# Nanobody mutants against a Comamonadaceae UPF0033 domain-containing protein

Target sequence: MSGPNHNQRETPANQATPELDARGLGSPLPVLRAHRAMRELLPGEQLRVLTSHPQTVTEFQLLAKHVPGCELLSQEEREGSFVHLLLRRR

Starting nanobody, numbered sequentially: QVQLQESGGGLVQPGGSLRLSCAASGDVSSIDYVGWYRQSPGKQRELVATIIFGLGGIHVYSVKGRFTISRENAKNAWYLQMNSLKPEDTGVYYCHAVLQSYDQSWGQGTQVTVSS

This is the structural model for those sequences.
Amino acid sequence: MSGPNHNQRETPANQATPELDARGLGSPLPVLRAHRAMRELLPGEQLRVLTSHPQTVTEFQLLAKHVPGCELLSQEEREGSFVHLLLRRR
Amino acid sequence: QVQLQESGGGLVQPGGSLRLSCAASGDVSSIDYVGWYRQSPGKQRELVATIIFGLGGIHVYSVKGRFTISRENAKNAWYLQMNSLKPEDTGVYYCHAVLQSYDQSWGQGTQVTVSS
Repeated sequence: MSGPNHNQRETPANQATPELDARGLGSPLPVLRAHRAMRELLPGEQLRVLTSHPQTVTEFQLLAKHVPGCELLSQEEREGSFVHLLLRRR
Repeated sequence: QVQLQESGGGLVQPGGSLRLSCAASGDVSSIDYVGWYRQSPGKQRELVATIIFGLGGIHVYSVKGRFTISRENAKNAWYLQMNSLKPEDTGVYYCHAVLQSYDQSWGQGTQVTVSS
């Protein structure tokens, strides 16, 4: 039975999506924490960020627009929280 | 510790311009993020413009296309240029800094009133 070991577990496709819980943090801390965390990802890896404030919807869109190599894949609202999925492209 | 002092607010007619200034003092080398926020009557404080340091350079953004944030190279100061002002831009404008420690500093706020 072949496993994923040919490409090492450090390969992004073989790891669970890291999650950054920024709920309860006020602006701009969720974006800053996410921005710093993105620098530690490998290309192709994603980051899921949890936030509490609706203003973070716009703030994460701005992060992705202005930070090279950062893409915003999705945003969704769940029970008063917001979930932002970011991708490090290159 | 970082202290912030805003200036440049005031009363202006619709269509006019204002330039807000924020001067920082204290442990300014630890500043990681600077920005401008505003709070309009009956609304939550909202981001207007920001500069993020430390990510391969300086990244500048403004939420309002009529507003531009800039930084003075040799000083610990940043500015908000507000053009084509509308009554909806009325509010208290705050400069804001976040340190590498994640501690935050806010200015006292400067009132901008856009009214004919």

All structures and binding outcomes here are computed predictions, not measurements.

## G56D

Binder Gly56, in CDR2, makes no steady target contact. G56D is predicted to bind better and becomes the parent. Asp56 has no steady partner either, and binder Leu55 loses target His35, so the contacts do not explain the gain.

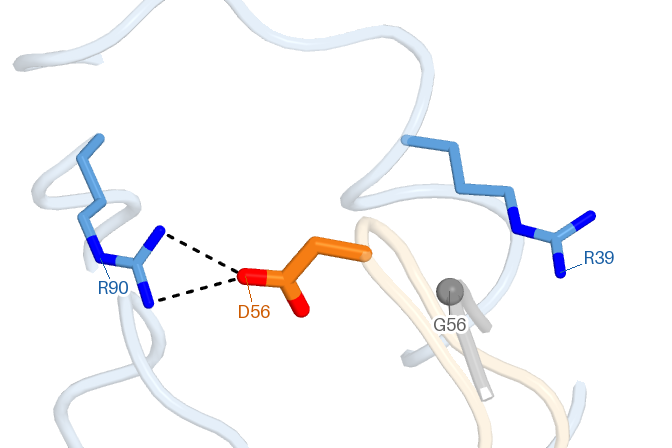
G56D with target Arg39 and Arg90; close-ups show old side chains in gray, new ones in orange and target residues in blue. The close-ups each come from a single predicted structure, whose polar contacts are dashed; the text counts only contacts that most of the models share.

## Y33F

Binder Tyr33, in CDR1, rests against target Pro28 and Leu32. No real effect on affinity is expected from Y33F, and the parent stays. Phe33 keeps both contacts, suggesting that the ring does the packing. Framework Tyr37 and the Arg45 backbone gain hydrogen bonds to target Ser27 and Gln55, respectively.

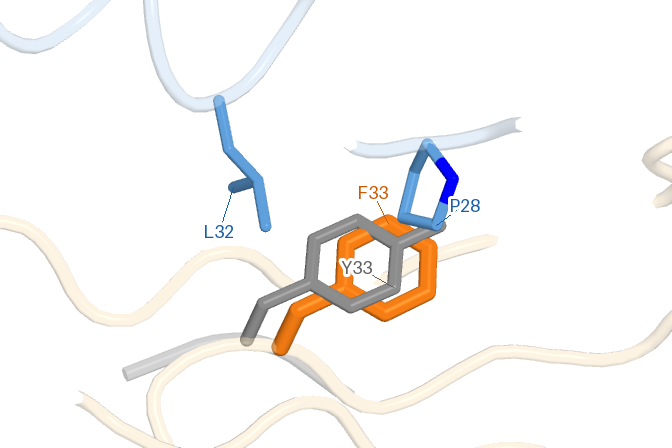
Y33F with target Pro28 and Leu32.

## D32E/Y33F/I52L

Binder Asp32, in CDR1, forms a salt bridge with target Arg36. Tyr33 meets target Pro28 and Leu32, and CDR2 Ile52 meets target His35. Prediction places this mutant far above the parent, which it replaces.

Glu32 keeps the salt bridge, Phe33 keeps its packing, and Leu52 only grazes target Val31, Leu32 and Leu63. The framework bonds seen with Y33F return. Since Y33F alone was neutral, the gain presumably needs at least one of the other mutations.

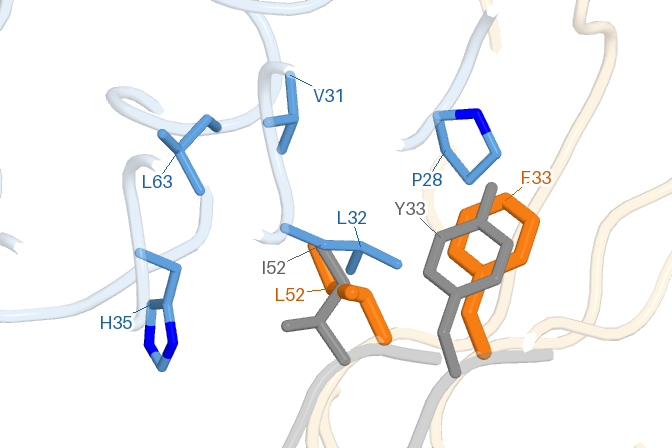
Y33F and I52L with target Pro28, Val31, Leu32, His35 and Leu63.

## F33Y

Binder Phe33 lies against target Pro28 and Leu32. With tyrosine restored, the mutant is predicted to bind far worse and is dropped. Tyr33 touches the same residues, but binder Tyr37 and Tyr61 lose their packing against target Ser27 and Leu62, respectively. The hydroxyl, tolerated earlier, may fit this nonpolar patch poorly once Glu32 and Leu52 are present.

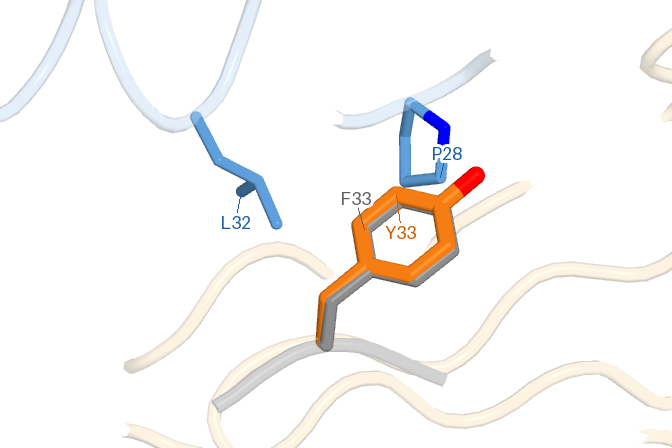
F33Y with target Pro28 and Leu32.

## F33I/G57Y/Y102R

Binder Phe33 covers target Pro28 and Leu32, while CDR2 Gly57 has no steady partner. CDR3 Tyr102 lies along target Leu29, Arg33 and Arg36, hydrogen-bonding to the last. The expected effect on affinity is strongly detrimental, so the parent stays. No reliable binding arrangement emerges. Arg102 could be repelled by the target arginines, though no mutation is isolated.

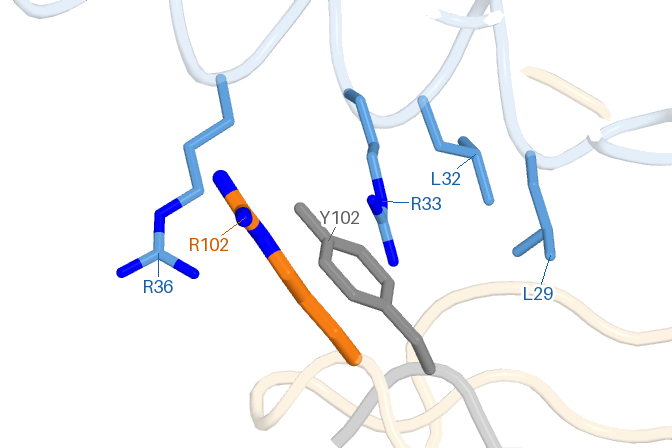
Y102R with target Leu29, Leu32, Arg33 and Arg36.

## F33L/F53I/I58F

Binder Phe33 contacts target Pro28 and Leu32. In CDR2, Phe53 meets target Leu32 and His35, and Ile58 meets target Leu62 and His66. Prediction puts the mutant below the parent, and it is dropped.

Leu33 keeps its partners, Ile53 has no steady ones, and Phe58 reaches target Val31, Leu62 and Leu63. The nanobody shifts, gaining contacts elsewhere but losing its framework bonds to target Ser27 and Gln55, perhaps a poor exchange.

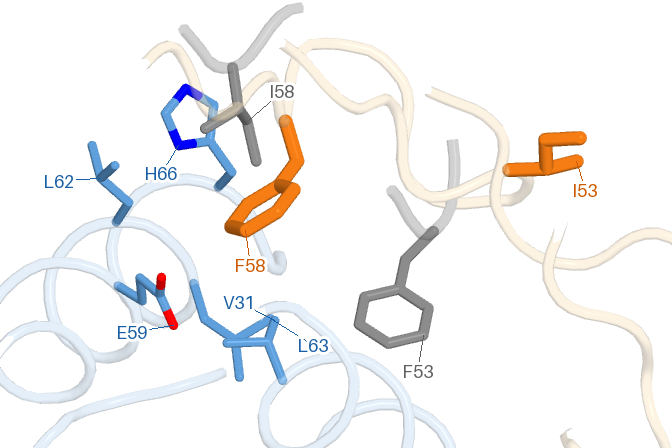
I58F and F53I with target Val31, Glu59, Leu62, Leu63 and His66, the old binder laid onto the new pose.

## H96F

Binder His96, in CDR3, lightly touches target Ser27 and Pro28. H96F is predicted to bind far worse and is not kept. The model finds no dependable pose. A larger, nonpolar ring may crowd this target loop or disturb the base of CDR3.

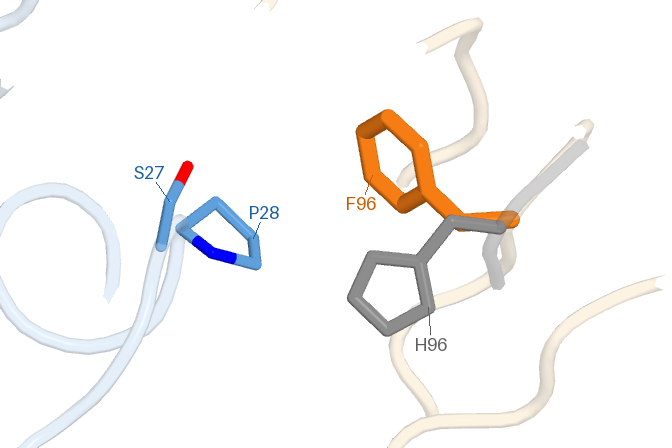
H96F with target Ser27 and Pro28, the mutant laid onto the parent's pose.

## H59L

Binder His59, in CDR2, just brushes target Leu62. The predicted effect of H59L on affinity is severely detrimental, and the parent stays. Leu59 packs against target His66 and Val67, but the binder's Arg45 backbone loses its bond to target Gln55. The new packing may pull the framework out of position.

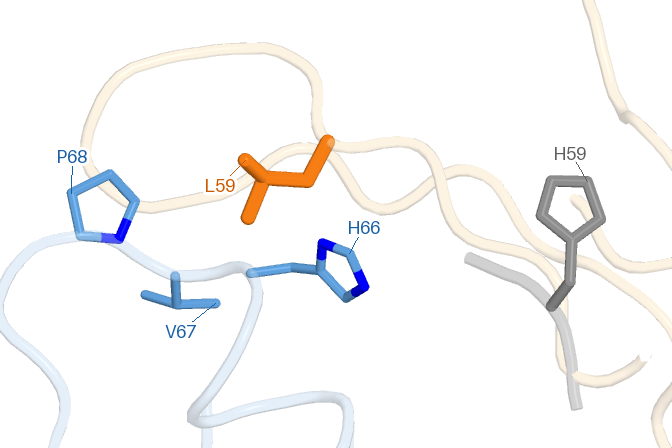
H59L with target His66, Val67 and Pro68, the old binder laid onto the new pose.

## F53N

Binder Phe53 sits against target Leu32 and His35. Modelled binding of F53N falls below the parent's, so it is dropped. Asn53 only skims target His35, although binder Val63 gains target Leu62. A small polar side chain probably cannot replace the ring's bulk.

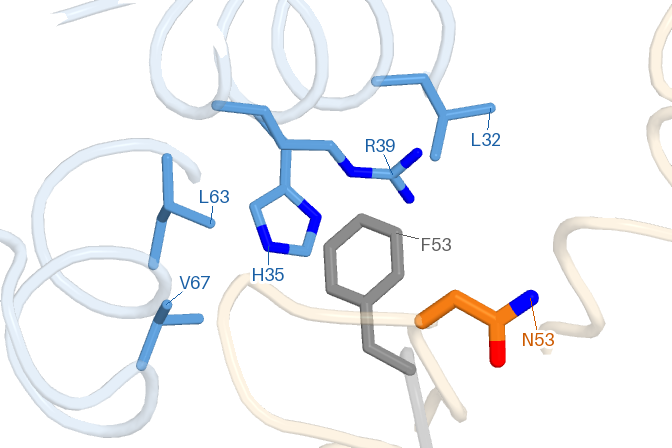
F53N with target Leu32, His35, Arg39, Leu63 and Val67.

## Q100F/Y102L/Q104L

In CDR3, the Gln100 backbone hydrogen-bonds to target Arg36, and Gln104 touches target Leu29. Binder Tyr102 spans target Leu29, Arg33 and Arg36, also bonding to Arg36. This mutant is predicted to bind far worse and is set aside.

Phe100 and Leu104 preserve their contacts, but Leu102 makes only glancing ones and cannot form the side-chain hydrogen bond. The pose shifts, and binder Asp56 gains a salt bridge to target Arg39. Losing the tyrosine is a plausible, unisolated cause.

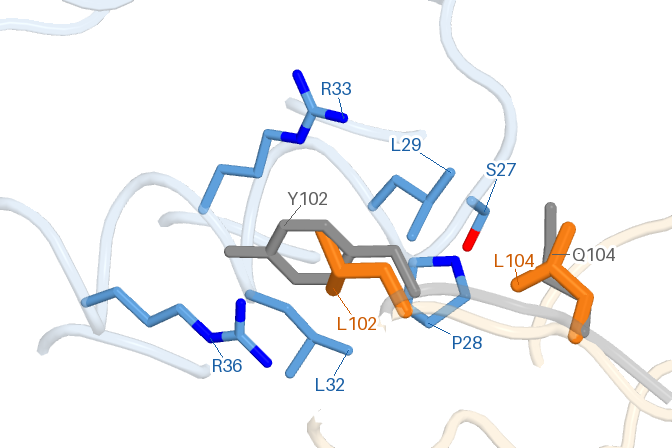
Y102L and Q104L with target Ser27, Pro28, Leu29, Leu32, Arg33 and Arg36.

## F53S

Binder Phe53 contacts target Leu32 and His35. The expected effect of F53S on affinity is detrimental, leaving the parent unchanged. Ser53 scarcely reaches target His35 and Arg39. Binder Leu52 picks up target His35, and binder Gln44 bonds to target His53, but these apparently do not make up for the ring.

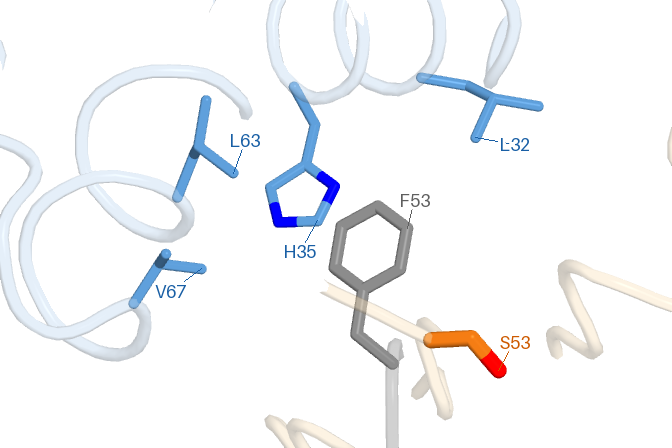
F53S with target Leu32, His35, Leu63 and Val67.

## F33Y/L52I/L99G

Binder Phe33 meets target Pro28 and Leu32, Leu52 grazes target Val31, Leu32 and Leu63, and CDR3 Leu99 has no steady partner. Prediction places the mutant below the parent, which stays.

Tyr33 keeps the same contacts, Ile52 meets target Leu32 and His35, and Gly99 remains unengaged. Binder Tyr37 loses target Ser27. The drop is milder than with F33Y alone, again suggesting that position 33 depends on context.

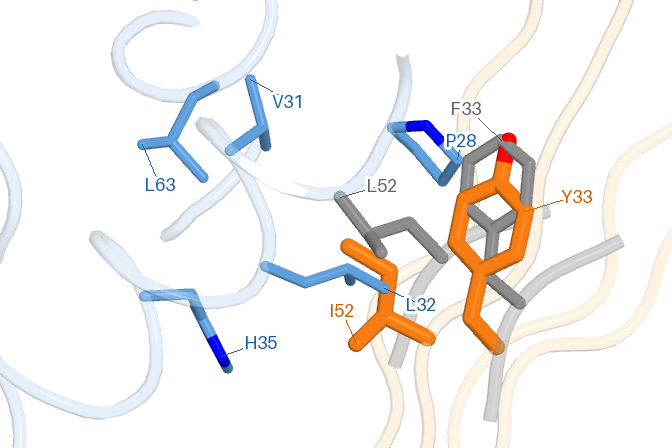
F33Y and L52I with target Pro28, Val31, Leu32, His35 and Leu63.

## F53Y

Binder Phe53 leans on target Leu32 and His35. F53Y is predicted to bind better and becomes the parent. Tyr53 itself makes no steady contact, but binder Leu52 now packs against target His35, while Asp56 hydrogen-bonds to that histidine and lies against target Arg39. Tyrosine retains the aromatic bulk and may help arrange CDR2 so that its neighbors engage.

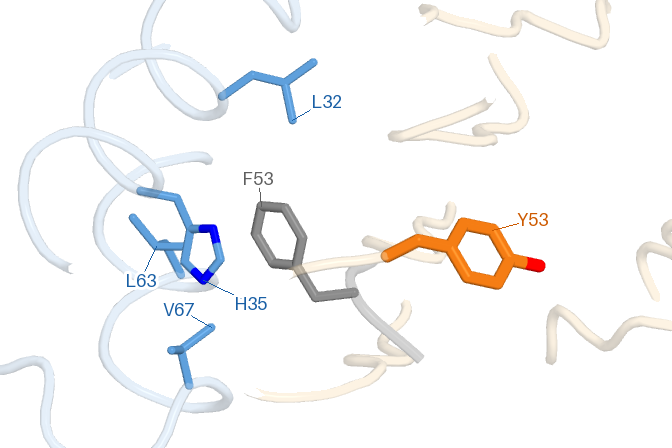
F53Y with target Leu32, His35, Leu63 and Val67.

## F33L/D56V/Y102F

Binder Phe33 covers target Pro28 and Leu32. Binder Asp56 bonds to target His35 and forms a salt bridge with Arg39, while binder Tyr102 spans target Leu29, Arg33 and Arg36. The predicted effect on affinity is strongly detrimental, and the mutant is dropped. No trustworthy pose is found. Removing both the carboxylate and the hydroxyl may cost important polar bonds, but individual effects are unresolved.

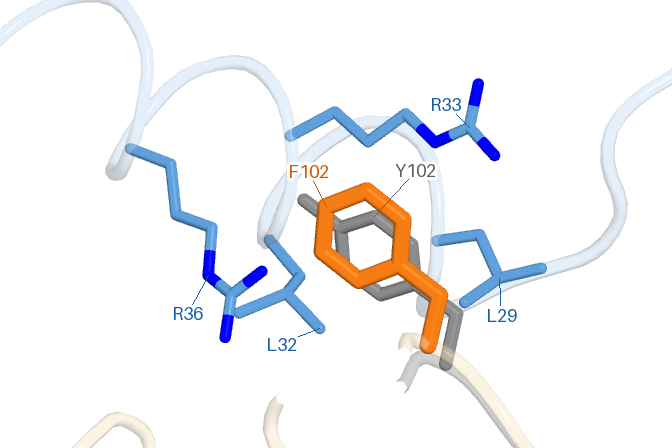
Y102F with target Leu29, Leu32, Arg33 and Arg36.

## D56S

Binder Asp56 engages target His35 and Arg39. Modelled binding of D56S lies far below the parent's, so aspartate stays. Ser56 has no steady contact, and binder Leu55 packs against target Arg39 instead. Short, uncharged serine cannot make the salt bridge, which probably explains the loss.

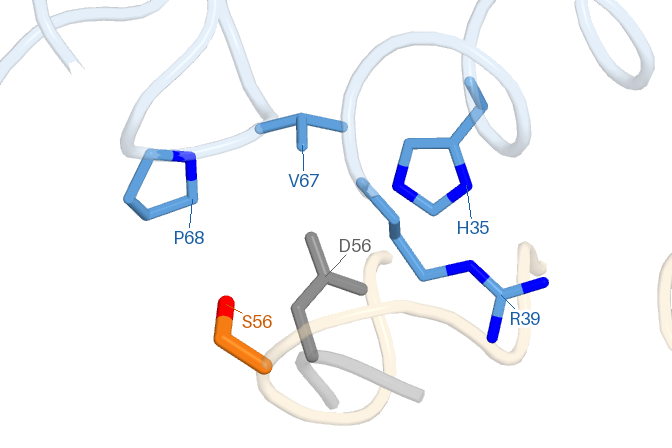
D56S with target His35, Arg39, Val67 and Pro68.

## L52I

Binder Leu52 rests against target His35. L52I is predicted to bind worse and is not kept. Ile52 contacts target Leu32 instead. Branching closer to the backbone may suit this spot less well than leucine's shape.

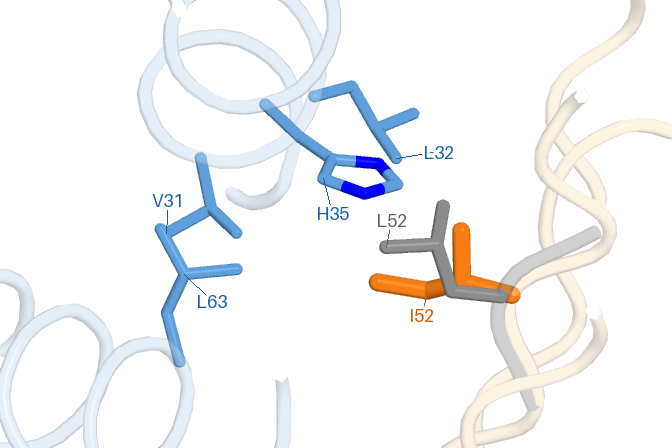
L52I with target Val31, Leu32, His35 and Leu63.

## Final design

The best design is D32E/Y33F/I52L/F53Y/G56D, with a confidently modelled interface and far better predicted binding than the start.

Final sequence: QVQLQESGGGLVQPGGSLRLSCAASGDVSSIEFVGWYRQSPGKQRELVATILYGLDGIHVYSVKGRFTISRENAKNAWYLQMNSLKPEDTGVYYCHAVLQSYDQSWGQGTQVTVSS

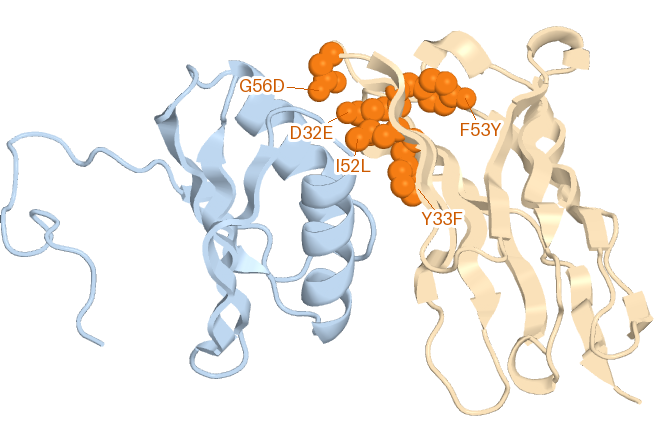
The final complex, with the target pale blue, the binder pale orange and side chains that differ from the start as orange spheres.

## What the target wants

The predictions favor nonpolar packing over target Pro28 and Leu32, supplied by binder Phe33 and Val98, with acidic residues facing the target's helical arginines. Binder Glu32 pairs with target Arg36, and binder Asp56 with target Arg39 and His35. Leucine at binder position 52 and an aromatic at 53, preferably tyrosine, support that region.

Binder Tyr102 offers a ring and a hydrogen bond beside target Leu29, Arg33 and Arg36. Every mutant replacing it fares far worse in prediction, though all carry other mutations. Framework Tyr37, Arg45 and Tyr61 extend the interface to target Ser27, Gln55, Leu62 and His66.

In this background, the predictions disfavor tyrosine at binder position 33, isoleucine at 52, small polar residues at 53 and loss of the charge at 56. They also favor keeping binder His59 and His96, whose hydrophobic replacements are costly despite the histidines' light contacts.